The nanobody covered a surface of the Cupriavidus DUF2188 domain-containing protein made up of one face of a helix, a neighbouring strand and the loop that follows it.

Target sequence: MASKDVHVVAAGDRWAVVADGGHGRETFRTQKEAIAAGWEQARQRQVDLLIHGRDGHVRERNRFGTEPADASG

Starting nanobody: QVQLVESGGGLVQAGGSLRLSCTASGRTFSINSMAWFRQAPGKERDRVSAIRWSGGITWYHDSVKGRFTISRDNAKNTVYLQMNSLKPEDTAVYYCAAQVRVSDDSPDSEFYWGQGTQVTVSS

Co-folded model of the target and the binder:
Amino acid sequence: MASKDVHVVAAGDRWAVVADGGHGRETFRTQKEAIAAGWEQARQRQVDLLIHGRDGHVRERNRFGTEPADASG
Amino acid sequence: QVQLVESGGGLVQAGGSLRLSCTASGRTFSINSMAWFRQAPGKERDRVSAIRWSGGITWYHDSVKGRFTISRDNAKNTVYLQMNSLKPEDTAVYYCAAQVRVSDDSPDSEFYWGQGTQVTVSS
């Protein structure tokens, strides 16, 4: 079964932590709070965390699900 | 590209402290996060702590929470790991890692690794 990455997205004047294909979402007043929660959730689930800007574009991917040792320089 | 240089490892008695440093050079403006990993002989490499470069959000493995503190010095492009109350089980090679954006306009990233620094905690 494929793992689903965790997303931090804008939700009106708040921010939400959402897993791809998941149910429900927890919201936070600030992006910083949502990112902190997303970091913990993504590490716990061993998936990536994608942080979106208010425009919906992904601005940052944090990789907890893949550690490509062969890709290190 | 990014280069990472660790320092600060050594031999210490149980209960002691060490402070590891990792200095980044190269495309340092593209760093999303930095982390410390460790690998003991015969074991897989394990994530110890991480810090998001922007905003300073931190994470700790449960086995080190309360004993280790990750921090950074923006002026020196350096991340530190303060290790207190060291135990023989903390003996390992500690590696600094950085997650770096592929380009300034891309959310995708790659890991870069330092050479590692040995930490040995004697009983």
């Amino acid at each position: 079964m494929a793992s689903k990455d965790v997303h931090v997205v804008a939700a009106g004047d708040r921010w939400a932590v959402v897993a791809d294909g998941g149910h429900g979402r927890e919201t936070f007043r600030t992006q910083k709070e949502a990112i902190a929660a997303g970091w913990e959730q993504a590490r716990q689930r061993q998936v990536d965390l994608l942080i979106h800007g208010r425009d919906g574009h992904v601005r940052e991917r944090n990789r907890f699900g893949t550690e490509p040792a062969d890709a290190s320089g | 590209q990014v280069q990472l240089v660790e320092s600060g490892g050594g031999l210490v008695q149980a209960g002691g402290s060490l402070r590891l440093s990792c200095t980044a050079s190269g495309r340092t403006f593209s760093i999303n996060s930095m982390a410390w990993f460790r690998q003991a002989p015969g074991k897989e490499r394990d994530r110890v702590s991480a810090i998001r470069w922007s905003g300073g959000i931190t994470w700790y493995h449960d086995s080190v929470k309360g004993r280790f503190t990750i921090s950074r010095d923006n002026a020196k492009n350096t991340v530190y790991l303060q290790m207190n109350s060291l135990k023989p089980e903390d003996t390992a090679v500690y590696y600094c890692a950085a997650q770096v954006r592929v380009s300034d306009d891309s959310p995708d990233s790659e890991f870069y690794w330092g050479q590692g620094t040995q930490v040995t905690v004697s009983s």

Every structure and outcome here reflects a computed view of the interface, and none was measured in a laboratory. Numbering is sequential rather than by an antibody scheme, and residues are the binder's unless assigned to the target. Each variant was made from the baseline, the best design up to that point.

The first variant combined S33Y, R52H and P107Y. Ser33 in CDR1 lay against target Trp39, Arg52 in CDR2 touched target Ile35 and Trp39 and paired with its Glu60, and Pro107 in CDR3 ran along the target strand. Carrying these mutations, the nanobody was predicted to bind far more strongly, and it became the baseline. Tyr33 reached target Trp39, Asn62 and Phe64, His52 hydrogen-bonded to target Glu60, and Tyr107 stayed on the strand. Added aromatic packing may have helped, although no mutation was tested alone.

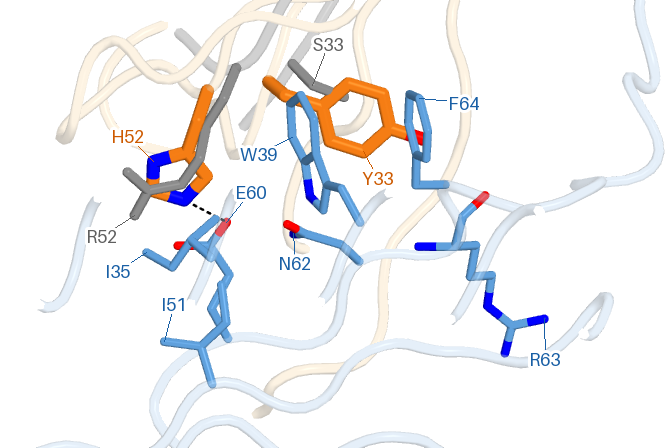
R52H and S33Y near target Trp39, Glu60 and Phe64, with old side chains gray, new ones orange and target residues blue. Throughout, dashed lines are the polar contacts of just the one model drawn; the description keeps to bonds found in a majority of the models.

T58N, Q99N and F111T came next. Thr58 grazed target Trp39, Gln99 hydrogen-bonded to the backbone of target Arg61 and Arg63, and Phe111 rested on target Glu67. In terms of predicted binding, the mutations made the nanobody far inferior to the baseline. It shifted on the target, and Asn99 and Thr111 kept little contact, suggesting that the smaller side chains failed to replace the old interactions.

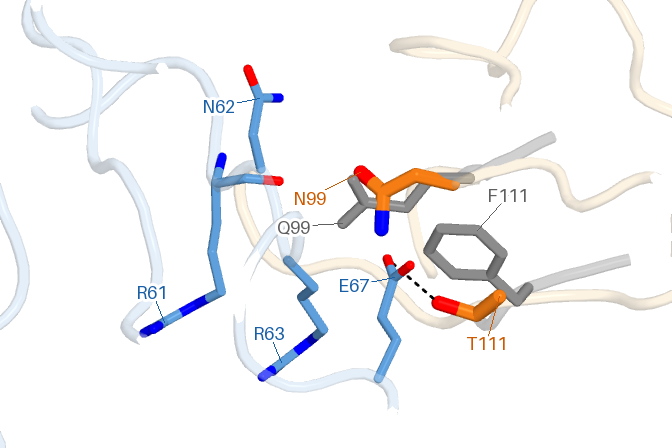
Q99N and F111T beside target Arg61, Arg63 and Glu67.

N32T, A50W and W59K altered Asn32, which touched target Glu60, and Ala50 and Trp59, which both met target Trp39 and Phe64. In this variant, the modelled association was much weaker than in the baseline. No reliable placement emerged. Tryptophan may have crowded position 50, while lysine removed a broad ring and brought positive charge near target Arg43.

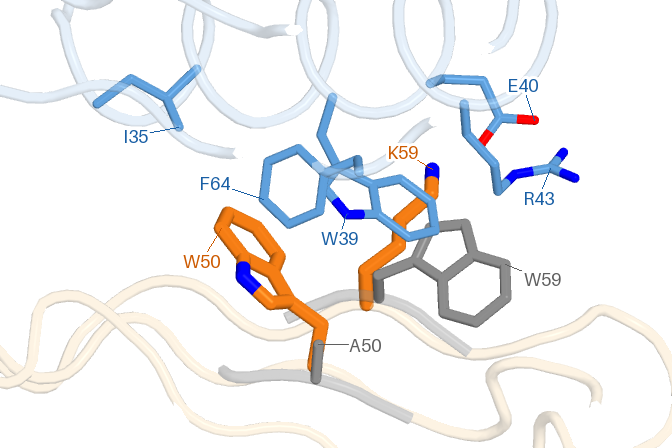
W59K and A50W with target Trp39, Glu40, Arg43 and Phe64.

I51L and T58I changed two CDR2 residues that only brushed target Trp39. With this pair, the nanobody was expected to be a far weaker binder than the baseline. Both positions remained peripheral, but Ala50 and Trp59 lost target Phe64, so the original residues may have helped to position their neighbours.

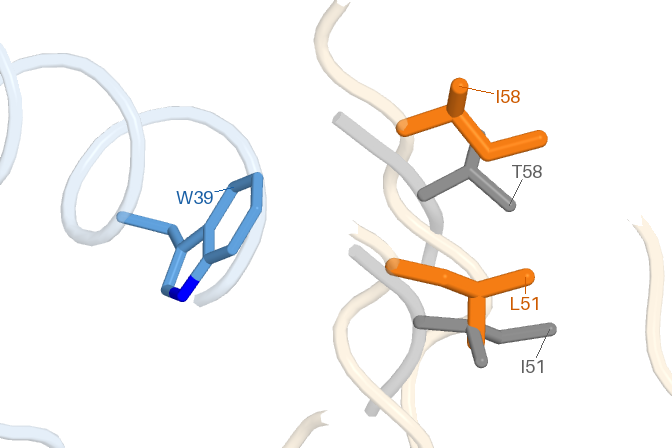
I51L and T58I near target Trp39.

W53R and G55R replaced Trp53, which had no lasting target contact, and Gly55, which skimmed target Lys32. For computed binding, the pair made the nanobody superior to the baseline, and both were kept. Arg53 remained uninvolved, whereas Arg55 lay against target Ile35, made a backbone hydrogen bond to target Lys32 and formed a salt bridge with target Glu60. These contacts suggested a role for Arg55 without excluding one for Arg53.

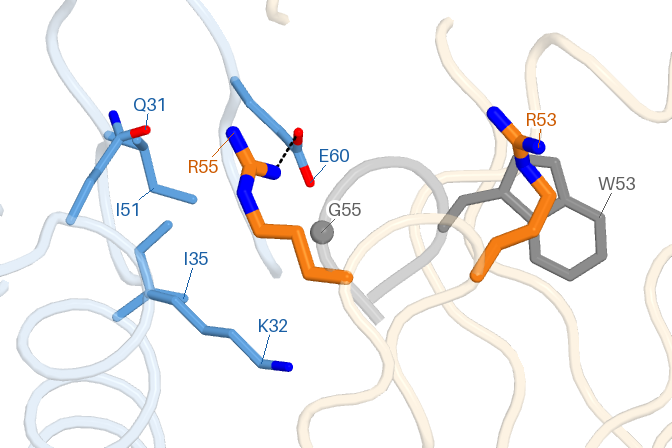
G55R and W53R with target Lys32, Ile35 and Glu60.

S109E and F111E put two acids in CDR3, where Ser109 hydrogen-bonded to target Arg61 and Arg63 and Phe111 leaned on the latter. Here the predicted interaction was much weaker than in the baseline. Neither glutamate engaged appreciably, and Asp108 lost its salt bridge to target Arg61. Opposite charge alone apparently could not replace specific hydrogen bonds and packing.

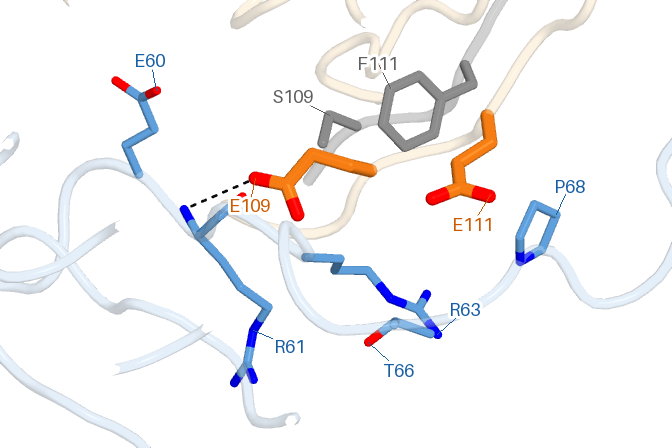
F111E and S109E near target Arg61, Arg63 and Pro68.

R55D reversed the charge of the side chain that touched target Ile35 and paired with target Glu60. Carrying it, the nanobody was modelled as a weaker binder than the baseline. Asp55 retained only the backbone hydrogen bond to target Lys32, plausibly because a short acid could neither cover the isoleucine nor attract the glutamate.

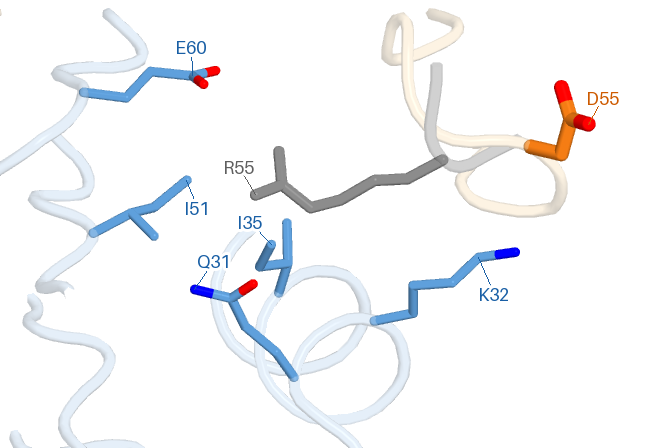
R55D beside target Lys32, Ile35 and Glu60.

N32R, I51V and W59H were introduced together. Asn32 hydrogen-bonded to the backbone of target Arg61, Ile51 was marginal, and Trp59 covered target Trp39, Glu40 and Arg43. As to predicted binding, the set left the nanobody far below the baseline. The complex could not be modelled with confidence, so crowding at position 32 and reduced coverage at 59 remained conjectures.

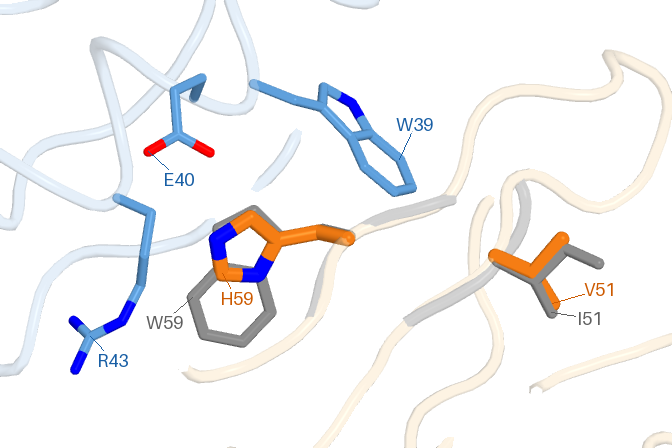
W59H and I51V laid onto the baseline pose, with target Trp39, Glu40 and Arg43.

A50G, Y107N and D108N followed. Ala50 touched target Trp39, Tyr107 spanned target Leu50 and Val58 through Arg61, and Asp108 paired with target Arg61 and Arg63. In this variant, computed binding was far weaker than in the baseline. The nanobody found no dependable position, perhaps because it gave up both packing surface and a complementary charge.

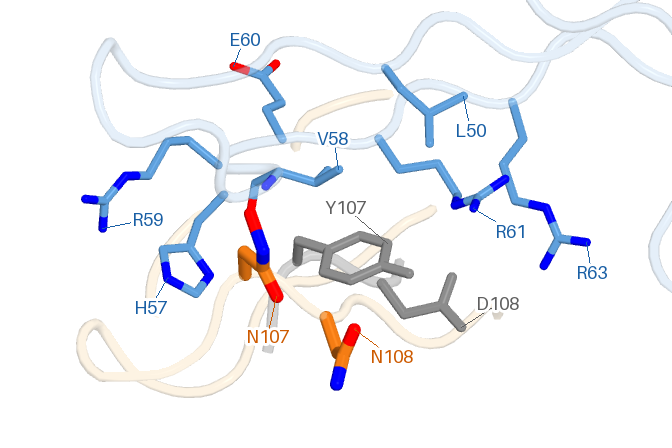
Y107N and D108N with target Leu50, Val58, Arg61 and Arg63.

A50F, I51F and R55G changed Ala50, on target Trp39, its peripheral neighbour Ile51, and Arg55, the partner of target Ile35 and Glu60. Bearing all three, the nanobody was predicted to bind much more weakly than the baseline. Its orientation was uncertain, and either the added bulk or the missing arginine could have contributed.

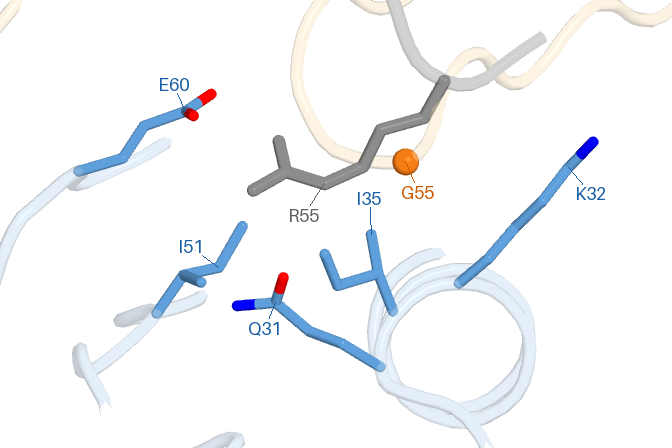
R55G near target Lys32, Ile35 and Glu60.

H52F, R55Y and S109W placed large aromatics where His52 and Arg55 engaged target Glu60 and Ser109 bonded to the backbone of target Arg61. In expected affinity, the result was greatly inferior to the baseline. No trustworthy arrangement was obtained; the rings may have fitted poorly at sites that relied on polar partners.

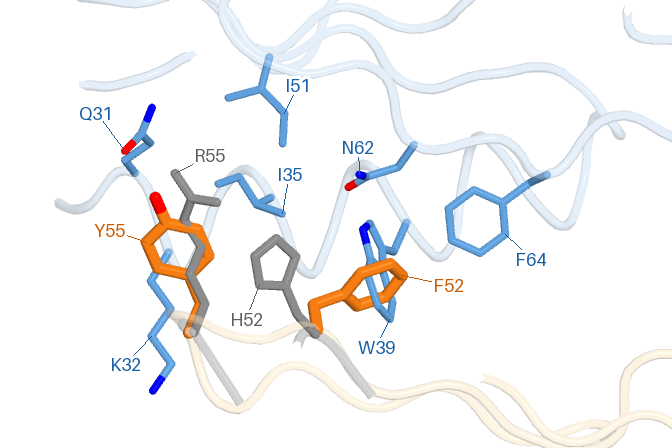
R55Y and H52F laid onto the baseline pose, with target Lys32, Ile35 and Trp39.

Q99D replaced a glutamine that hydrogen-bonded to the backbone of target Arg61 and touched target Asn62 and Arg63. In the Q99D variant, predicted binding was stronger than in the baseline, and the mutation was carried forward. Asp99 bonded to the backbone of target Arg63, Tyr33 gained contact with that residue, and Ala50 and Trp59 regained target Phe64. A short acid may have suited this arginine-rich stretch and let nearby residues settle closer.

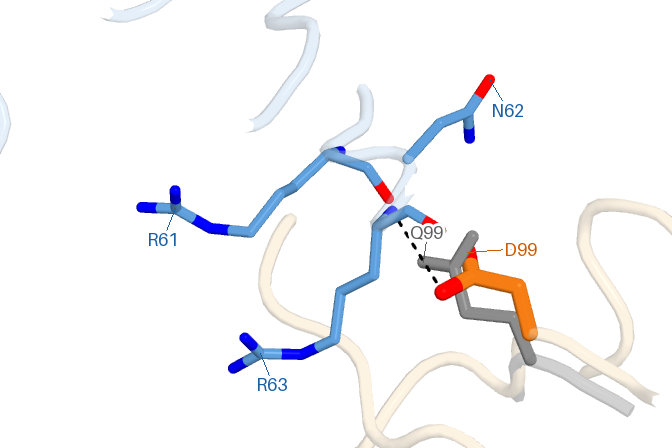
Q99D beside target Arg61, Asn62 and Arg63.

I57L and E110R altered Ile57, seated on target Lys32, Ile35, Ala36 and Trp39, and Glu110, which hardly reached target Arg63. With both, the nanobody was computed to be a weaker binder than the baseline. Leu57 kept only target Ala36 and Trp39, and Arg110 stayed marginal. Leucine's branching may have fitted the helix less well, or the added positive charge may have been unwelcome.

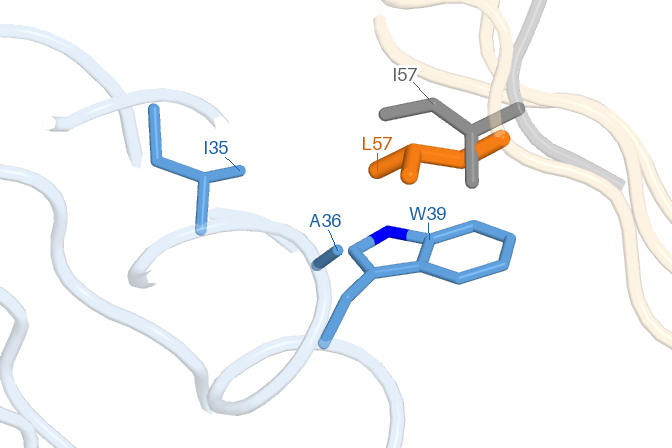
I57L with target Ile35, Ala36 and Trp39, the old binder laid onto the new pose.

T58N was then made alone, at the threonine that grazed target Trp39. In terms of modelled binding, it made the nanobody inferior to the baseline. Asn58 was equally peripheral, yet framework residues Phe37 and Arg47 lost target Glu67. The local contacts did not explain the result.

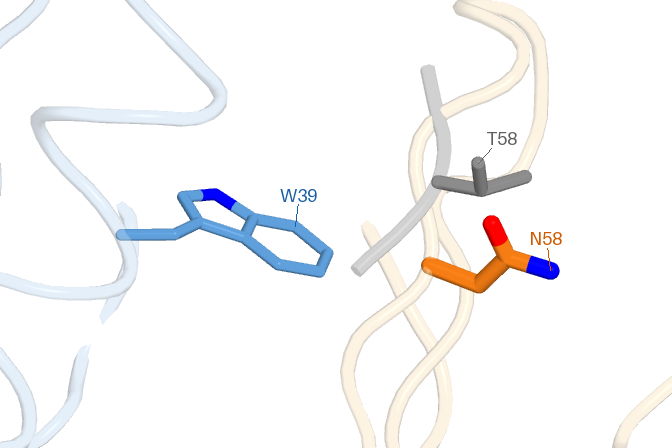
T58N near target Trp39.

S109G removed the hydroxyl that bonded to the backbone of target Arg61, from a residue whose own backbone bonded to target Arg63. In this variant, the expected association was far weaker than in the baseline. No well-defined complex remained. The lost hydrogen bond and glycine's flexibility could both have loosened CDR3.

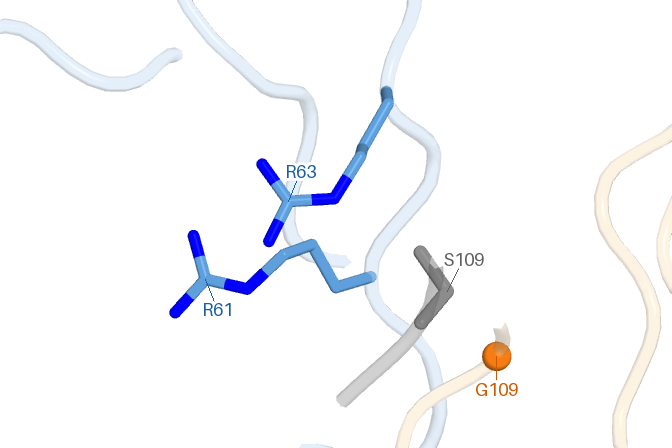
S109G laid onto the baseline pose, with target Arg61 and Arg63.

Y33A, D99L and Y107P were combined next. Tyr33 contacted target Trp39 and Asn62 through Phe64, Asp99 bonded to target Arg63, and Tyr107 lined the target strand. Carrying these mutations, the nanobody was predicted to be a much weaker binder than the baseline. Its placement was unreliable. Because proline had engaged the strand in the starting design, the loss may have reflected several contacts being removed at once.

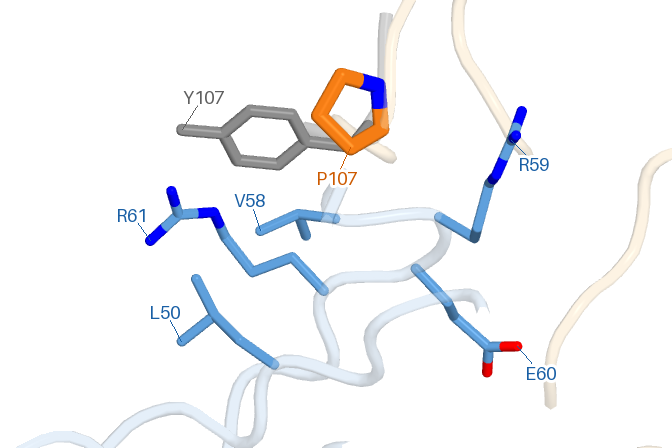
Y107P with target Leu50 and Val58 through Arg61.

R101Y and F111N replaced Arg101, which paired with target Glu60 and bonded to the backbone of target Arg59, and Phe111, which lay on target Glu67 and Pro68. For computed binding, they put the nanobody far behind the baseline. No convincing pose resulted, possibly because a salt bridge and nonpolar packing were surrendered together.

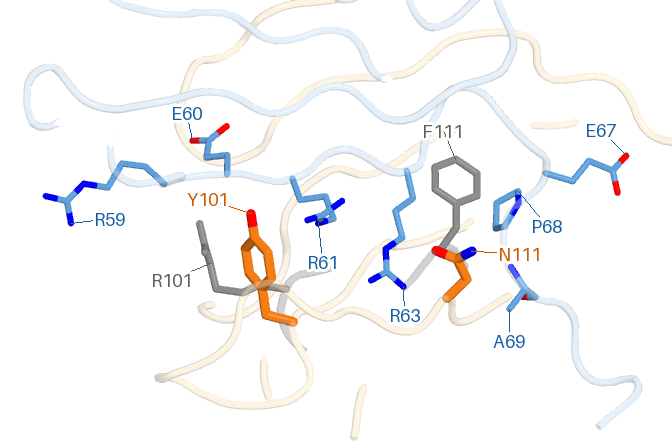
R101Y and F111N near target Arg59, Glu60, Glu67 and Pro68.

Y33F removed the hydroxyl through which Tyr33 bonded to the backbone of target Arg63. In the Y33F variant, predicted binding was about as strong as in the baseline, which was retained. Phe33 lacked the hydrogen bond but still touched target Trp39, Asn62, Arg63 and Phe64, implying that the ring did most of the work.

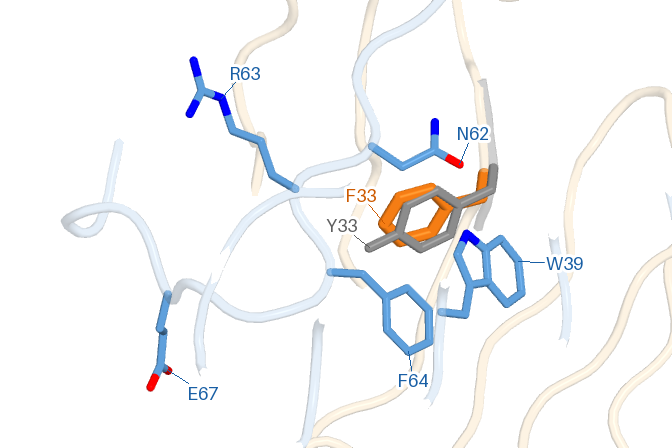
Y33F among target Trp39, Asn62, Arg63 and Phe64.

D99Q and F111W changed the aspartate bonded to target Arg63 and the phenylalanine on target Glu67 and Pro68. With this pair, the nanobody was expected to bind far more weakly than the baseline. Gln99 touched target Arg63 without the hydrogen bond, and Trp111 kept only target Pro68. Undoing Q99D probably accounted for part of the loss, and the larger ring may have added to it.

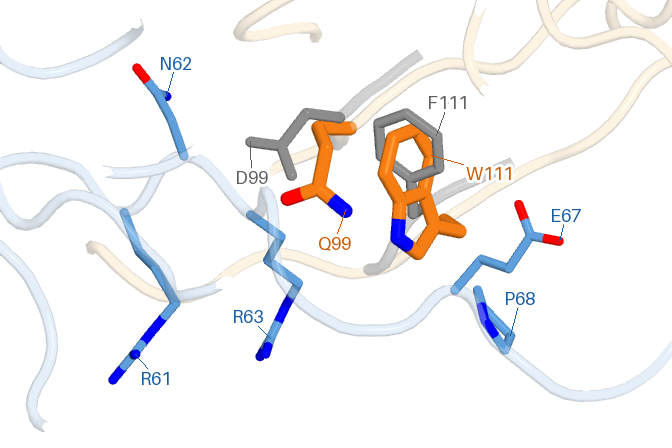
D99Q and F111W beside target Arg63, Glu67 and Pro68.

The best design overall carried S33Y, R52H, W53R, G55R, Q99D and P107Y. Its interface was modelled with confidence, and it was predicted to bind far better than the starting nanobody.

Final sequence: QVQLVESGGGLVQAGGSLRLSCTASGRTFSINYMAWFRQAPGKERDRVSAIHRSRGITWYHDSVKGRFTISRDNAKNTVYLQMNSLKPEDTAVYYCAADVRVSDDSYDSEFYWGQGTQVTVSS

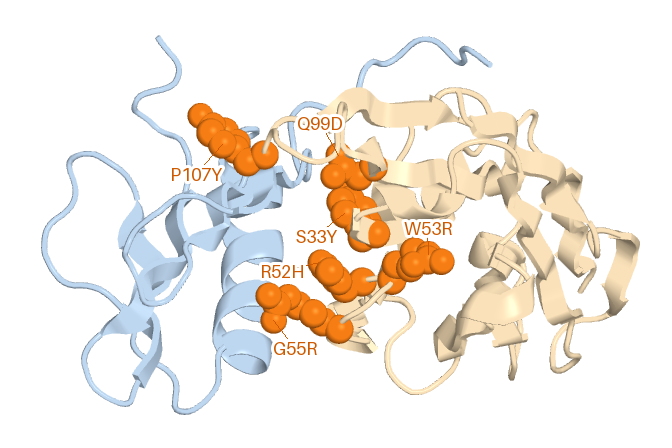
The final complex, with the target pale blue, the binder pale orange and side chains that differ from the start as orange spheres.

Taken together, the predictions favored an aromatic ring at position 33, either tyrosine or phenylalanine, with small Ala50 and broad Trp59 around target Trp39 and Phe64, and Ile57 on the helix. Target Glu60 was best met by hydrogen-bonding or basic partners, His52 and Arg101. Arginine was preferred to aspartate at position 55, although in the final model it kept only its contact with target Ile35. Along the target's arginine-rich strand and loop, the favored set was Tyr107 and Phe111 for packing, short acids at 99 and 108, and Ser109 for hydrogen bonds.

The predictions disfavored glycine at 109, aspartate at 55 and asparagine at the seemingly peripheral position 58. On the weaker evidence of combined mutations, they also argued against bulk at 50, substitutions at 51 and replacement of the rings at 59, 107 and 111.